A binder for this site on an IPExxxVDY family protein from Acetobacteroides faces a mixed chemical problem. A target helix presents a tyrosine and a tryptophan, whose broad rings offer surface to bury, but around them lie polar and charged groups that must either find partners or stay in water. The starting minibinder has 80 residues and meets the site mainly with its second and third helices.

Target sequence: MGAKKPVSKSLQKVKLVEQPNHTLTLFAICTTENGYRLSWLLNSALSLNLQRQELNFEELPPVISKLDIFAEAQNNGAILLPNKLEPSKFITSKHKQFDYLLVLHQQLTDKDITLIESTLKKIPGIVATIQITELEKKIVEFVNLF

Starting binder: MIEKAEKLLELAKKKYPGLKQIKQIEDIIKQLKKHKGNLSIKRMKDFKDFFEAMVESLTDEEVKKVAREIIKDLEEKIAQ

The predicted pose of the binder on its target:
């Protein structure tokens, strides 16, 4: 029962905005690599299709329009976000030491999470990675922009 | 450098038709054409790092040779 009438189109948009928290799995990545190189490595290691997103900064805060954000084209695709927005502003300040956040739009099993963490740790240039289990409001707000 | 990047794209499509990063090469070429080589230092370093990942990841020597030529061109521009 996924089909809804014309009003459901508006309701579907509200529904997506209201619910992304419950289906997100989040990894923080500490690396010396920039987004272009990291997205290459992640696409290979995790079979993702991350592509740089053209951001229209007239619709977004100016700080976001300068970011290199990589995402899959499909609805609820993976997103690679830089954690540092400005010299002293972070998406999550609890994890300032992490350079990127990898967002997966699904609740993964513990087995899948372990496999992804071990895969990430084997990628050259990744210094450390952790799963972020607390979904801070700022993280959710950023994900919902995409 | 645009000509070298287009050659690289054609070789990558031929030698690695399933490589997901081909779309990323296409994006880089689009940006090179849009700015006609007037890229910022930061963007040139970003592209250099991308092609370095390609050289480190792939095994075909013809593809790697062209990628190294692009890297050298970027290094020269960054040094200016």
């Amino acid at each position: 029962m996924g089909a809804k009438k014309p009003v459901s189109k508006s309701l579907q948009k509200v529904k997506l905005v209201e619910q992304p928290n419950h289906t997100l799995t989040l990894f923080a990545i500490c690396t010396t690599e920039n987004g272009y190189r990291l997205s290459w490595l992640l696409n290979s290691a995790l079979s993702l299709n991350l592509q740089r997103q053209e951001l229209n900064f007239e619709e977004l805060p100016p700080v976001i329009s300068k970011l290199d954000i990589f995402a899959e084209a499909q609805n609820n695709g993976a997103i690679l976000l830089p954690n540092k927005l400005e010299p002293s502003k972070f998406i999550t300040s609890k994890h300032k030491q992490f350079d990127y956040l990898l967002v997966l739009h699904q609740q993964l099993t513990d087995k899948d999470i372990t496999l992804i963490e071990s895969t990430l740790k084997k990628i050259p240039g990744i210094v450390a990675t952790i799963q972020i289990t607390e979904l801070e409001k700022k993280i959710v707000e950023f994900v919902n922009l995409f | 450098m645009i000509e070298k990047a287009e050659k690289l794209l054609e070789l990558a499509k031929k030698k690695y038709p399933g490589l997901k990063q081909i779309k990323q090469i296409e994006d880089i070429i689009k940006q090179l054409k849009k700015h006609k080589g007037n890229l910022s230092i930061k963007r040139m370093k970003d592209f250099k790092d991308f092609f370095e990942a390609m050289v480190e990841s792939l095994t075909d020597e013809e593809v790697k040779k062209v990628a190294r030529e692009i890297i050298k061109d970027l290094e020269e521009k960054i040094a200016q």

All structures and binding outcomes here are computed predictions, not measurements. Each design is compared with the current lead, which at first is the starting binder.

In the binder's second helix, Lys20 touches the target's Ser47 and Asn49, while Gln21 rests on Trp40 and hydrogen-bonds to its backbone and to Ser44. Does K20P/Q21P improve binding, or is it a liability?

Prediction: It is a severe liability, and the binder cannot be placed reliably on the target. Proline lacks a backbone amide hydrogen and cannot reproduce either side chain's hydrogen bonds. Helix distortion and lost contacts are both plausible, and neither mutation can be blamed alone.

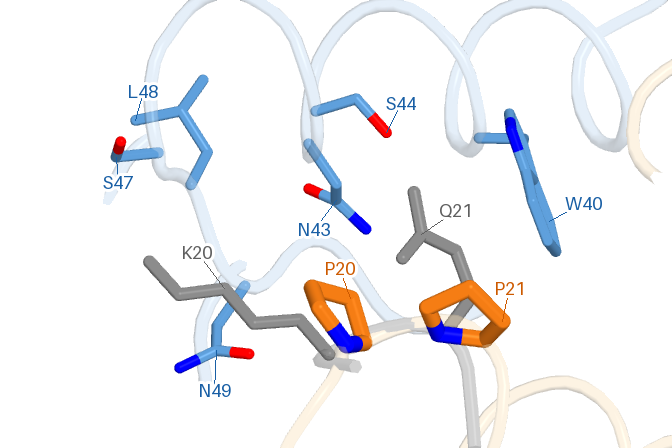
K20P/Q21P laid onto the earlier pose near target Trp40, Ser44, Ser47 and Asn49, with old side chains gray, new ones orange and target residues blue. Dashes in these pictures mark polar contacts in a single prediction; the text goes by what most predictions agree on, which may be fewer bonds.

Met54, in the binder's third helix, lies against target Trp40. Does M54L strengthen binding?

Prediction: No, modelled binding gets much weaker, with no dependable arrangement of the complex. Both residues are hydrophobic, but leucine is branched and may fit poorly where flexible methionine can bend around the ring.

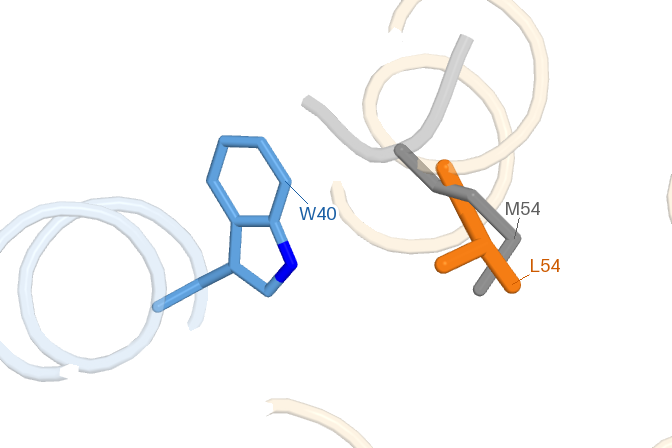
M54L beside target Trp40.

Asp49, also in the binder's third helix, hydrogen-bonds to target Asn34, contacts Arg37 and sits near the like-charged Glu33. With D49E, is binding tightened or loosened?

Prediction: Loosened, by the look of it. The binder's position becomes uncertain, so no new contacts can be read. Glutamate keeps the negative charge and adds length, which could worsen crowding or repulsion.

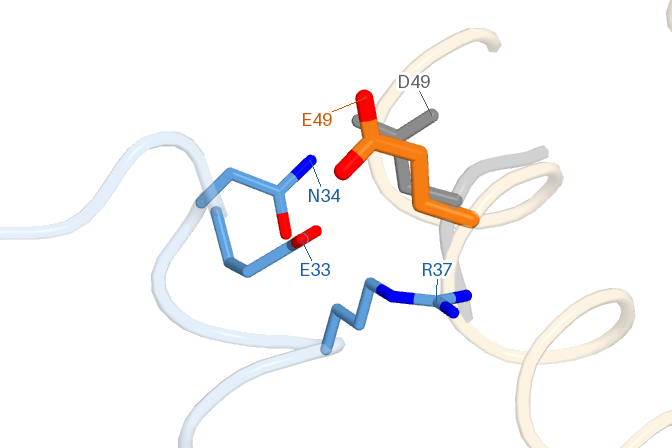
D49E with target Glu33, Asn34 and Arg37.

On the same helix, binder Asp46 and Phe47 both lean on target Tyr36, and Asp46 also hydrogen-bonds to Asn34 close to the target's Asp68. If the current lead acquires D46S/F47L, which way would binding move?

Prediction: Sharply downward, most likely, and no trustworthy complex emerges. Both replacements are smaller and may leave Tyr36 poorly covered, though their separate effects are unknown.

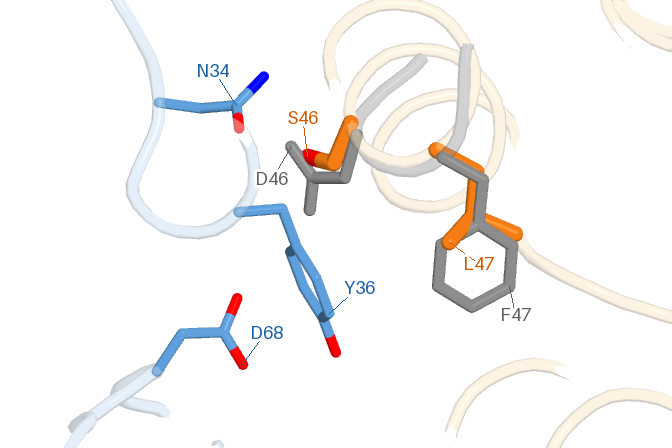
D46S/F47L laid onto the earlier pose, with target Asn34, Tyr36 and Asp68.

Binder Lys20 reaches a target loop, touching Ser47 and Asn49 and hydrogen-bonding to the Ser47 backbone. How does K20V affect the thermodynamic favourability of binding?

Prediction: It goes up, and this design becomes the current lead. Val20 settles against target Asn43 and Asn49, and binder Gln24 gains a backbone hydrogen bond to target Gln51. A compact side chain may let the second helix seat better, outweighing the lost bond to Ser47.

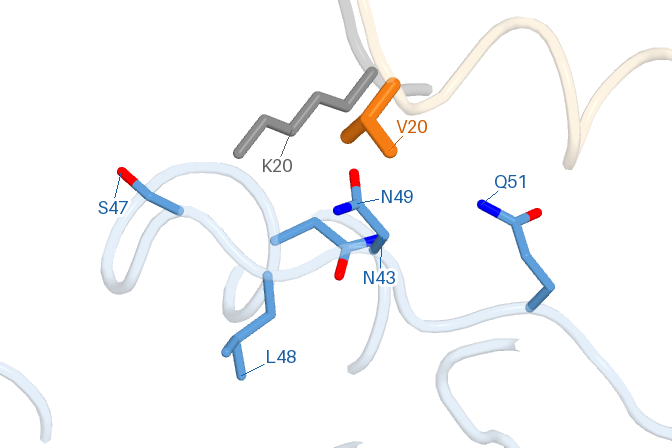
K20V among target Asn43, Ser47, Asn49 and Gln51.

At the end of the binder's third helix, Ser57 touches target Trp40 and hydrogen-bonds to it. For S57T, what is the direction of any change in binding?

Prediction: No directional change, so serine stays. Thr57 retains the hydrogen bond, though not the packing, which suggests that either hydroxyl side chain can serve.

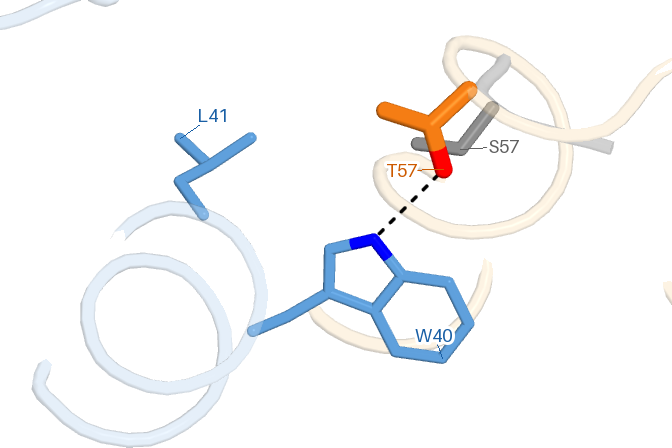
S57T beside target Trp40 and Leu41.

Ala53, a turn earlier in the binder, sits against target Arg37 and Trp40. Is A53G an improvement or a liability for binding?

Prediction: It is a major liability, leaving the binding geometry unresolved. Glycine removes the methyl group and makes a helix costlier to form, and either effect could account for the loss.

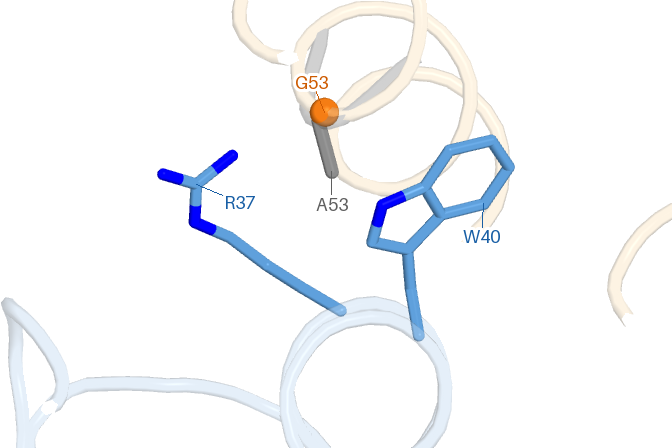
A53G laid onto the earlier pose beside target Arg37 and Trp40.

In the current lead, Val20 contacts target Asn43 and Asn49, and Met54 contacts Trp40. Does V20P/M54L strengthen the binder's hold?

Prediction: No, binding is expected to be far weaker, and no reliable placement is found. M54L already does comparable harm alone, so this design says little about proline at position 20.

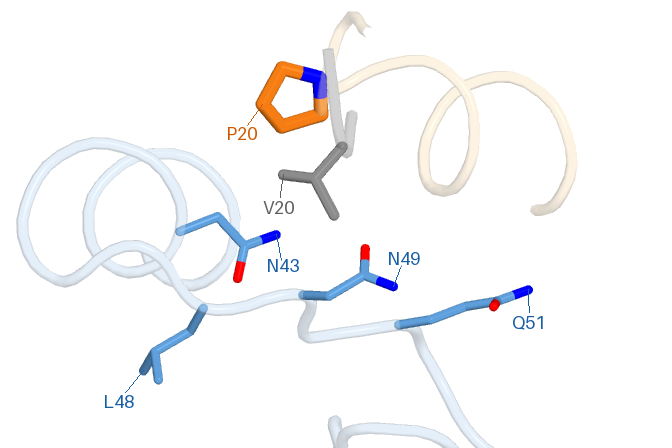
V20P with target Asn43, Asn49 and Gln51.

Gln24, in the binder's second helix, hydrogen-bonds to target Ser39 and Asn43 and, through its backbone, to Gln51. Binder Asp46 touches Asn34 and Tyr36 near the target's acidic Asp68. With Q24E/D46N, does binding tighten or loosen?

Prediction: It appears to loosen greatly. Asn46 hydrogen-bonds to both Asn34 and Asp68, but Glu24 leaves the old partners for target Tyr36 and Arg52, and binder Gln21 loses its hydrogen bonds. Charged glutamate cannot donate hydrogen bonds as glutamine's amide does, which may unsettle this network, although neither mutation is tested alone.

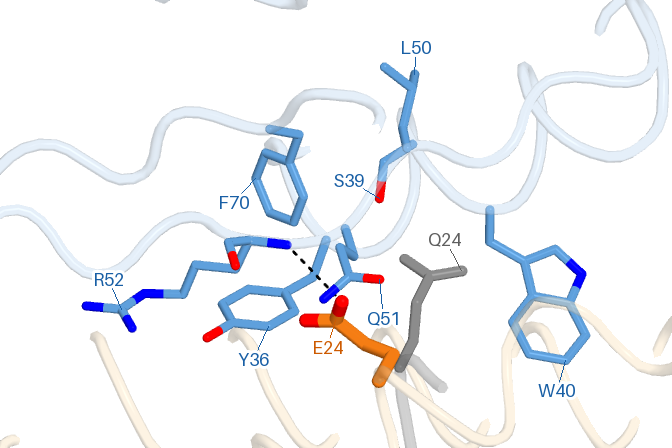
Q24E with target Tyr36, Ser39, Gln51 and Arg52.

Binder Asp49 now hydrogen-bonds to target Asn34 and rests against Arg37. Suppose the current lead acquires D49G: where would binding move?

Prediction: Strongly upward, most likely, and D49G joins K20V in the current lead. Gly49 only grazes those residues. The backbone of binder Lys45 now bonds to Asn34 while Asp46 lets go of its own bond there, and binder Gln24 trades Ser39 and Asn43 for the backbone of target Arg52. Removing the side chain may relieve crowding or an awkwardly placed charge, consistent with the result for glutamate.

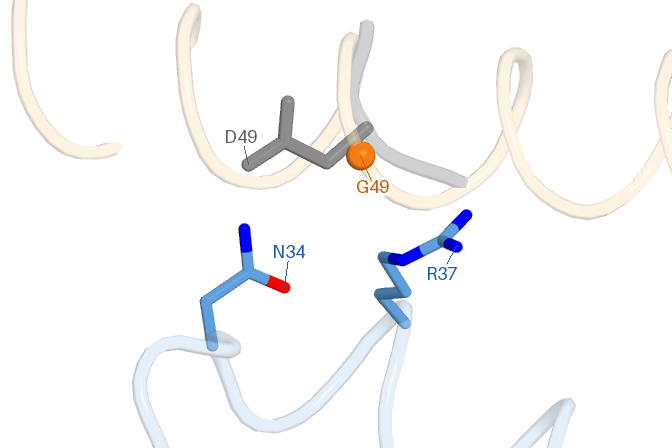
D49G beside target Asn34 and Arg37.

In the binder's third helix, Glu52 just brushes target Arg37, while Met54 lies on Trp40. What does E52D/M54A do to the favourability of binding?

Prediction: It goes up, and both mutations enter the current lead. Asp52 remains marginal and Ala54 still touches Trp40. Binder Ile28 now meets Tyr36 and Gln24 returns from Arg52 to Ser39 and Asn43, while binder Lys23 and Ala53 ease away from Gln51 and Arg37, respectively. Alanine may allow a fit that branched leucine obstructs, but its effect cannot be separated from that of E52D.

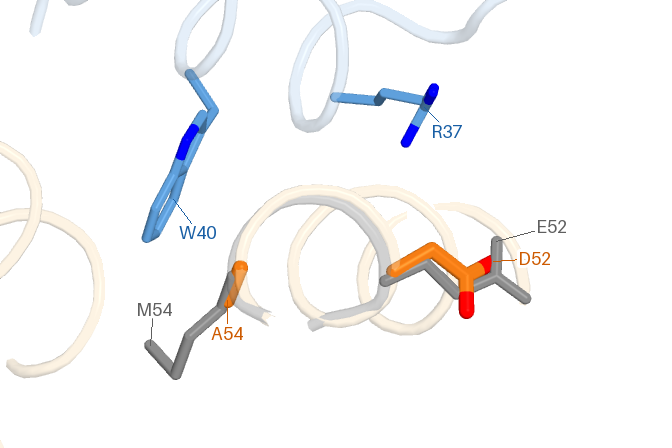
E52D/M54A with target Arg37 and Trp40.

Ile28 contacts target Tyr36 from the binder's second helix. For I28V, in which direction, if any, does binding change?

Prediction: There is no clear change, and isoleucine is kept. Val28 still reaches Tyr36, while binder Ile25 gains contact with target Trp40 and Ala53 with Leu41. Isoleucine's extra carbon seems dispensable.

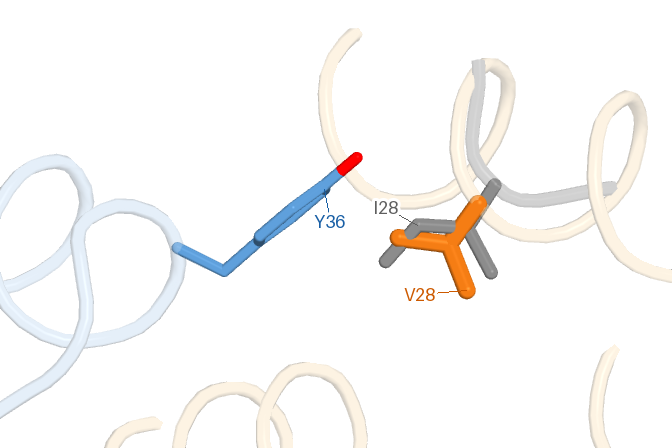
I28V beside target Tyr36.

Binder Gly49 makes only glancing contact with target Asn34 and Arg37. Does G49W improve binding, or is it a liability?

Prediction: It is a liability, so glycine remains. Trp49 spreads across target Glu33, Asn34 and Arg37, but the bond from binder Lys45 to Asn34 disappears, and Asp46 exchanges packing on Asn34 for a hydrogen bond. The large ring may hold the binder's backbone away from this loop, so added contact need not mean a better fit.

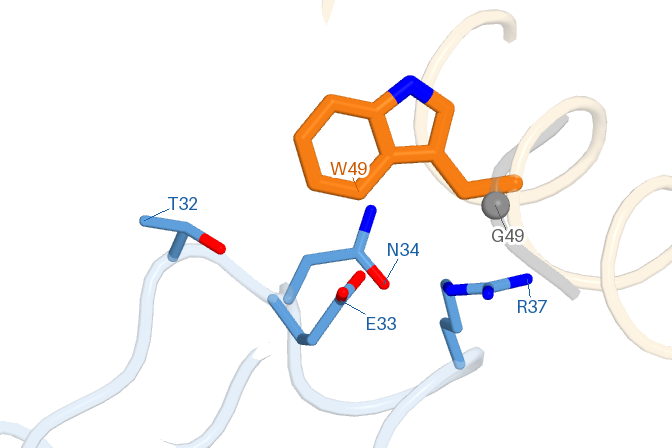
G49W with target Glu33, Asn34 and Arg37.

Lys30, in the binder's second helix, forms a salt bridge with target Glu54. Does K30L strengthen binding?

Prediction: No, computed binding stays about the same, and the lead is unchanged. Leu30 finds no lasting partner, but binder Asp27 is also no longer close to the like-charged Glu54. These effects may cancel, or the salt bridge may simply be worth little.

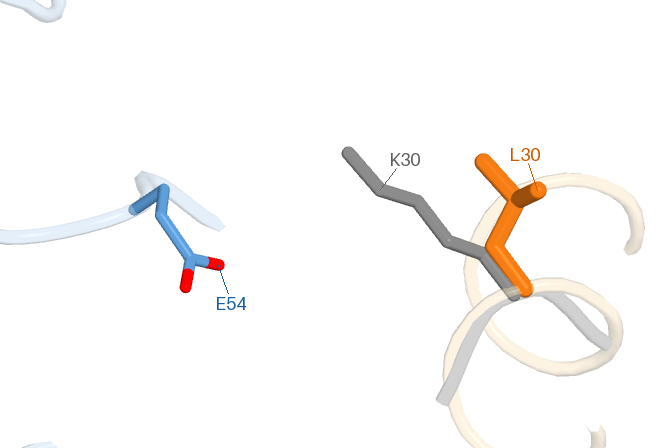
K30L near target Glu54.

Leu58, in the loop after the binder's third helix, touches target Trp40. With L58M, is binding tightened or loosened?

Prediction: Seemingly neither, and leucine stays. Met58 lies against the same ring, suggesting that this loop position accommodates either hydrophobic shape.

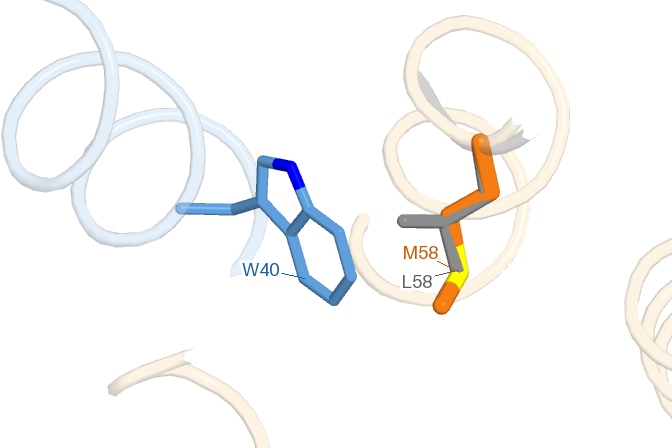
L58M beside target Trp40.

Binder Gln21 rests on target Trp40 and bonds to its backbone and to Ser44, whereas nearby Lys23 scarcely reaches target Gln51. If the current lead acquires Q21F/K23G, which way would binding move?

Prediction: Steeply downward, most likely. Phe21 touches Trp40 without the hydrogen bonds, and Gly23 stays peripheral. Binder Val20 and Gln24 lose bonds to Gln51 and Asn43, respectively, and binder Phe50 leaves Tyr36. The missing amide and a helix loosened by glycine could each contribute.

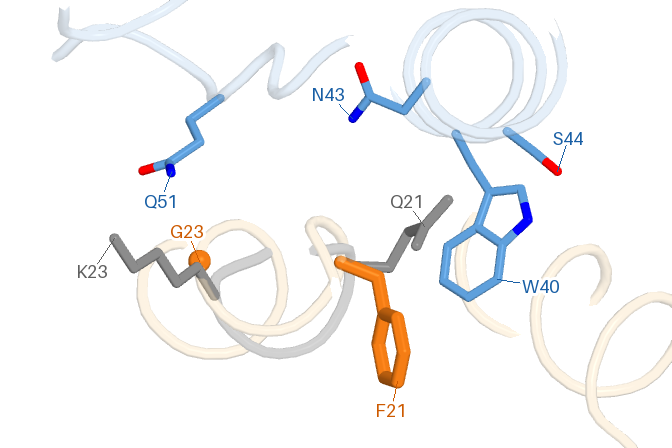
Q21F/K23G with target Trp40, Asn43, Ser44 and Gln51.

Binder Gln21, with those hydrogen bonds, and Ala53 meet target Trp40 from different helices. How is the thermodynamic favourability of binding affected by Q21L/A53V?

Prediction: It falls greatly, with no convincing placement of the binder, and neither mutation is kept. Leucine cannot supply glutamine's hydrogen bonds, and valine may crowd the ring, but the share due to each is unknown.

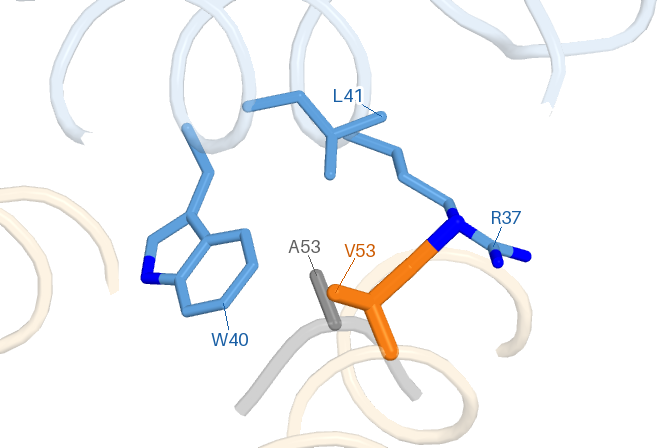
A53V with target Arg37, Trp40 and Leu41.

The best design overall carries K20V/D49G/E52D/M54A. It is predicted to bind far better than the starting binder, and its interface is modelled with confidence.

Final binder: MIEKAEKLLELAKKKYPGLVQIKQIEDIIKQLKKHKGNLSIKRMKDFKGFFDAAVESLTDEEVKKVAREIIKDLEEKIAQ

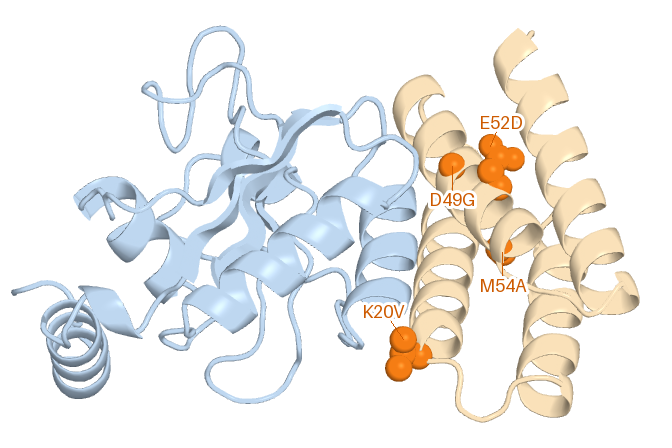
The final complex, with the target pale blue, the binder pale orange and side chains that differ from the start as orange spheres.

The predictions favor a binder that covers both of the target's aromatic rings. Binder Ile28, Arg43, Asp46 and Phe47 surround Tyr36, while Gln21, Ala53, Ala54, Ser57 and Leu58 surround Trp40, and Phe50 spans the two. Shape appears to matter near Trp40: alanine is preferred to glycine at 53, and at 54 leucine fares badly while alanine does well alongside Asp52. There is more freedom at 28 (isoleucine or valine), 57 (serine or threonine) and 58 (leucine or methionine).

Around this core, they favor compact valine at binder position 20, glycine at 49, and keeping the glutamines at 21 and 24, whose amides bond to the target helix. Binder Asp27 pairs with target Arg52, Lys42 and Arg43 with Asp68, and Glu56 with Arg37, although these salt bridges are untested and the one from Lys30 appears optional. The predictions argue against acidic or bulky side chains at 49. On the less direct evidence of paired mutations, they also discourage prolines at 20 and 21 together, replacing either glutamine, and trimming positions 46 and 47 where they cover Tyr36.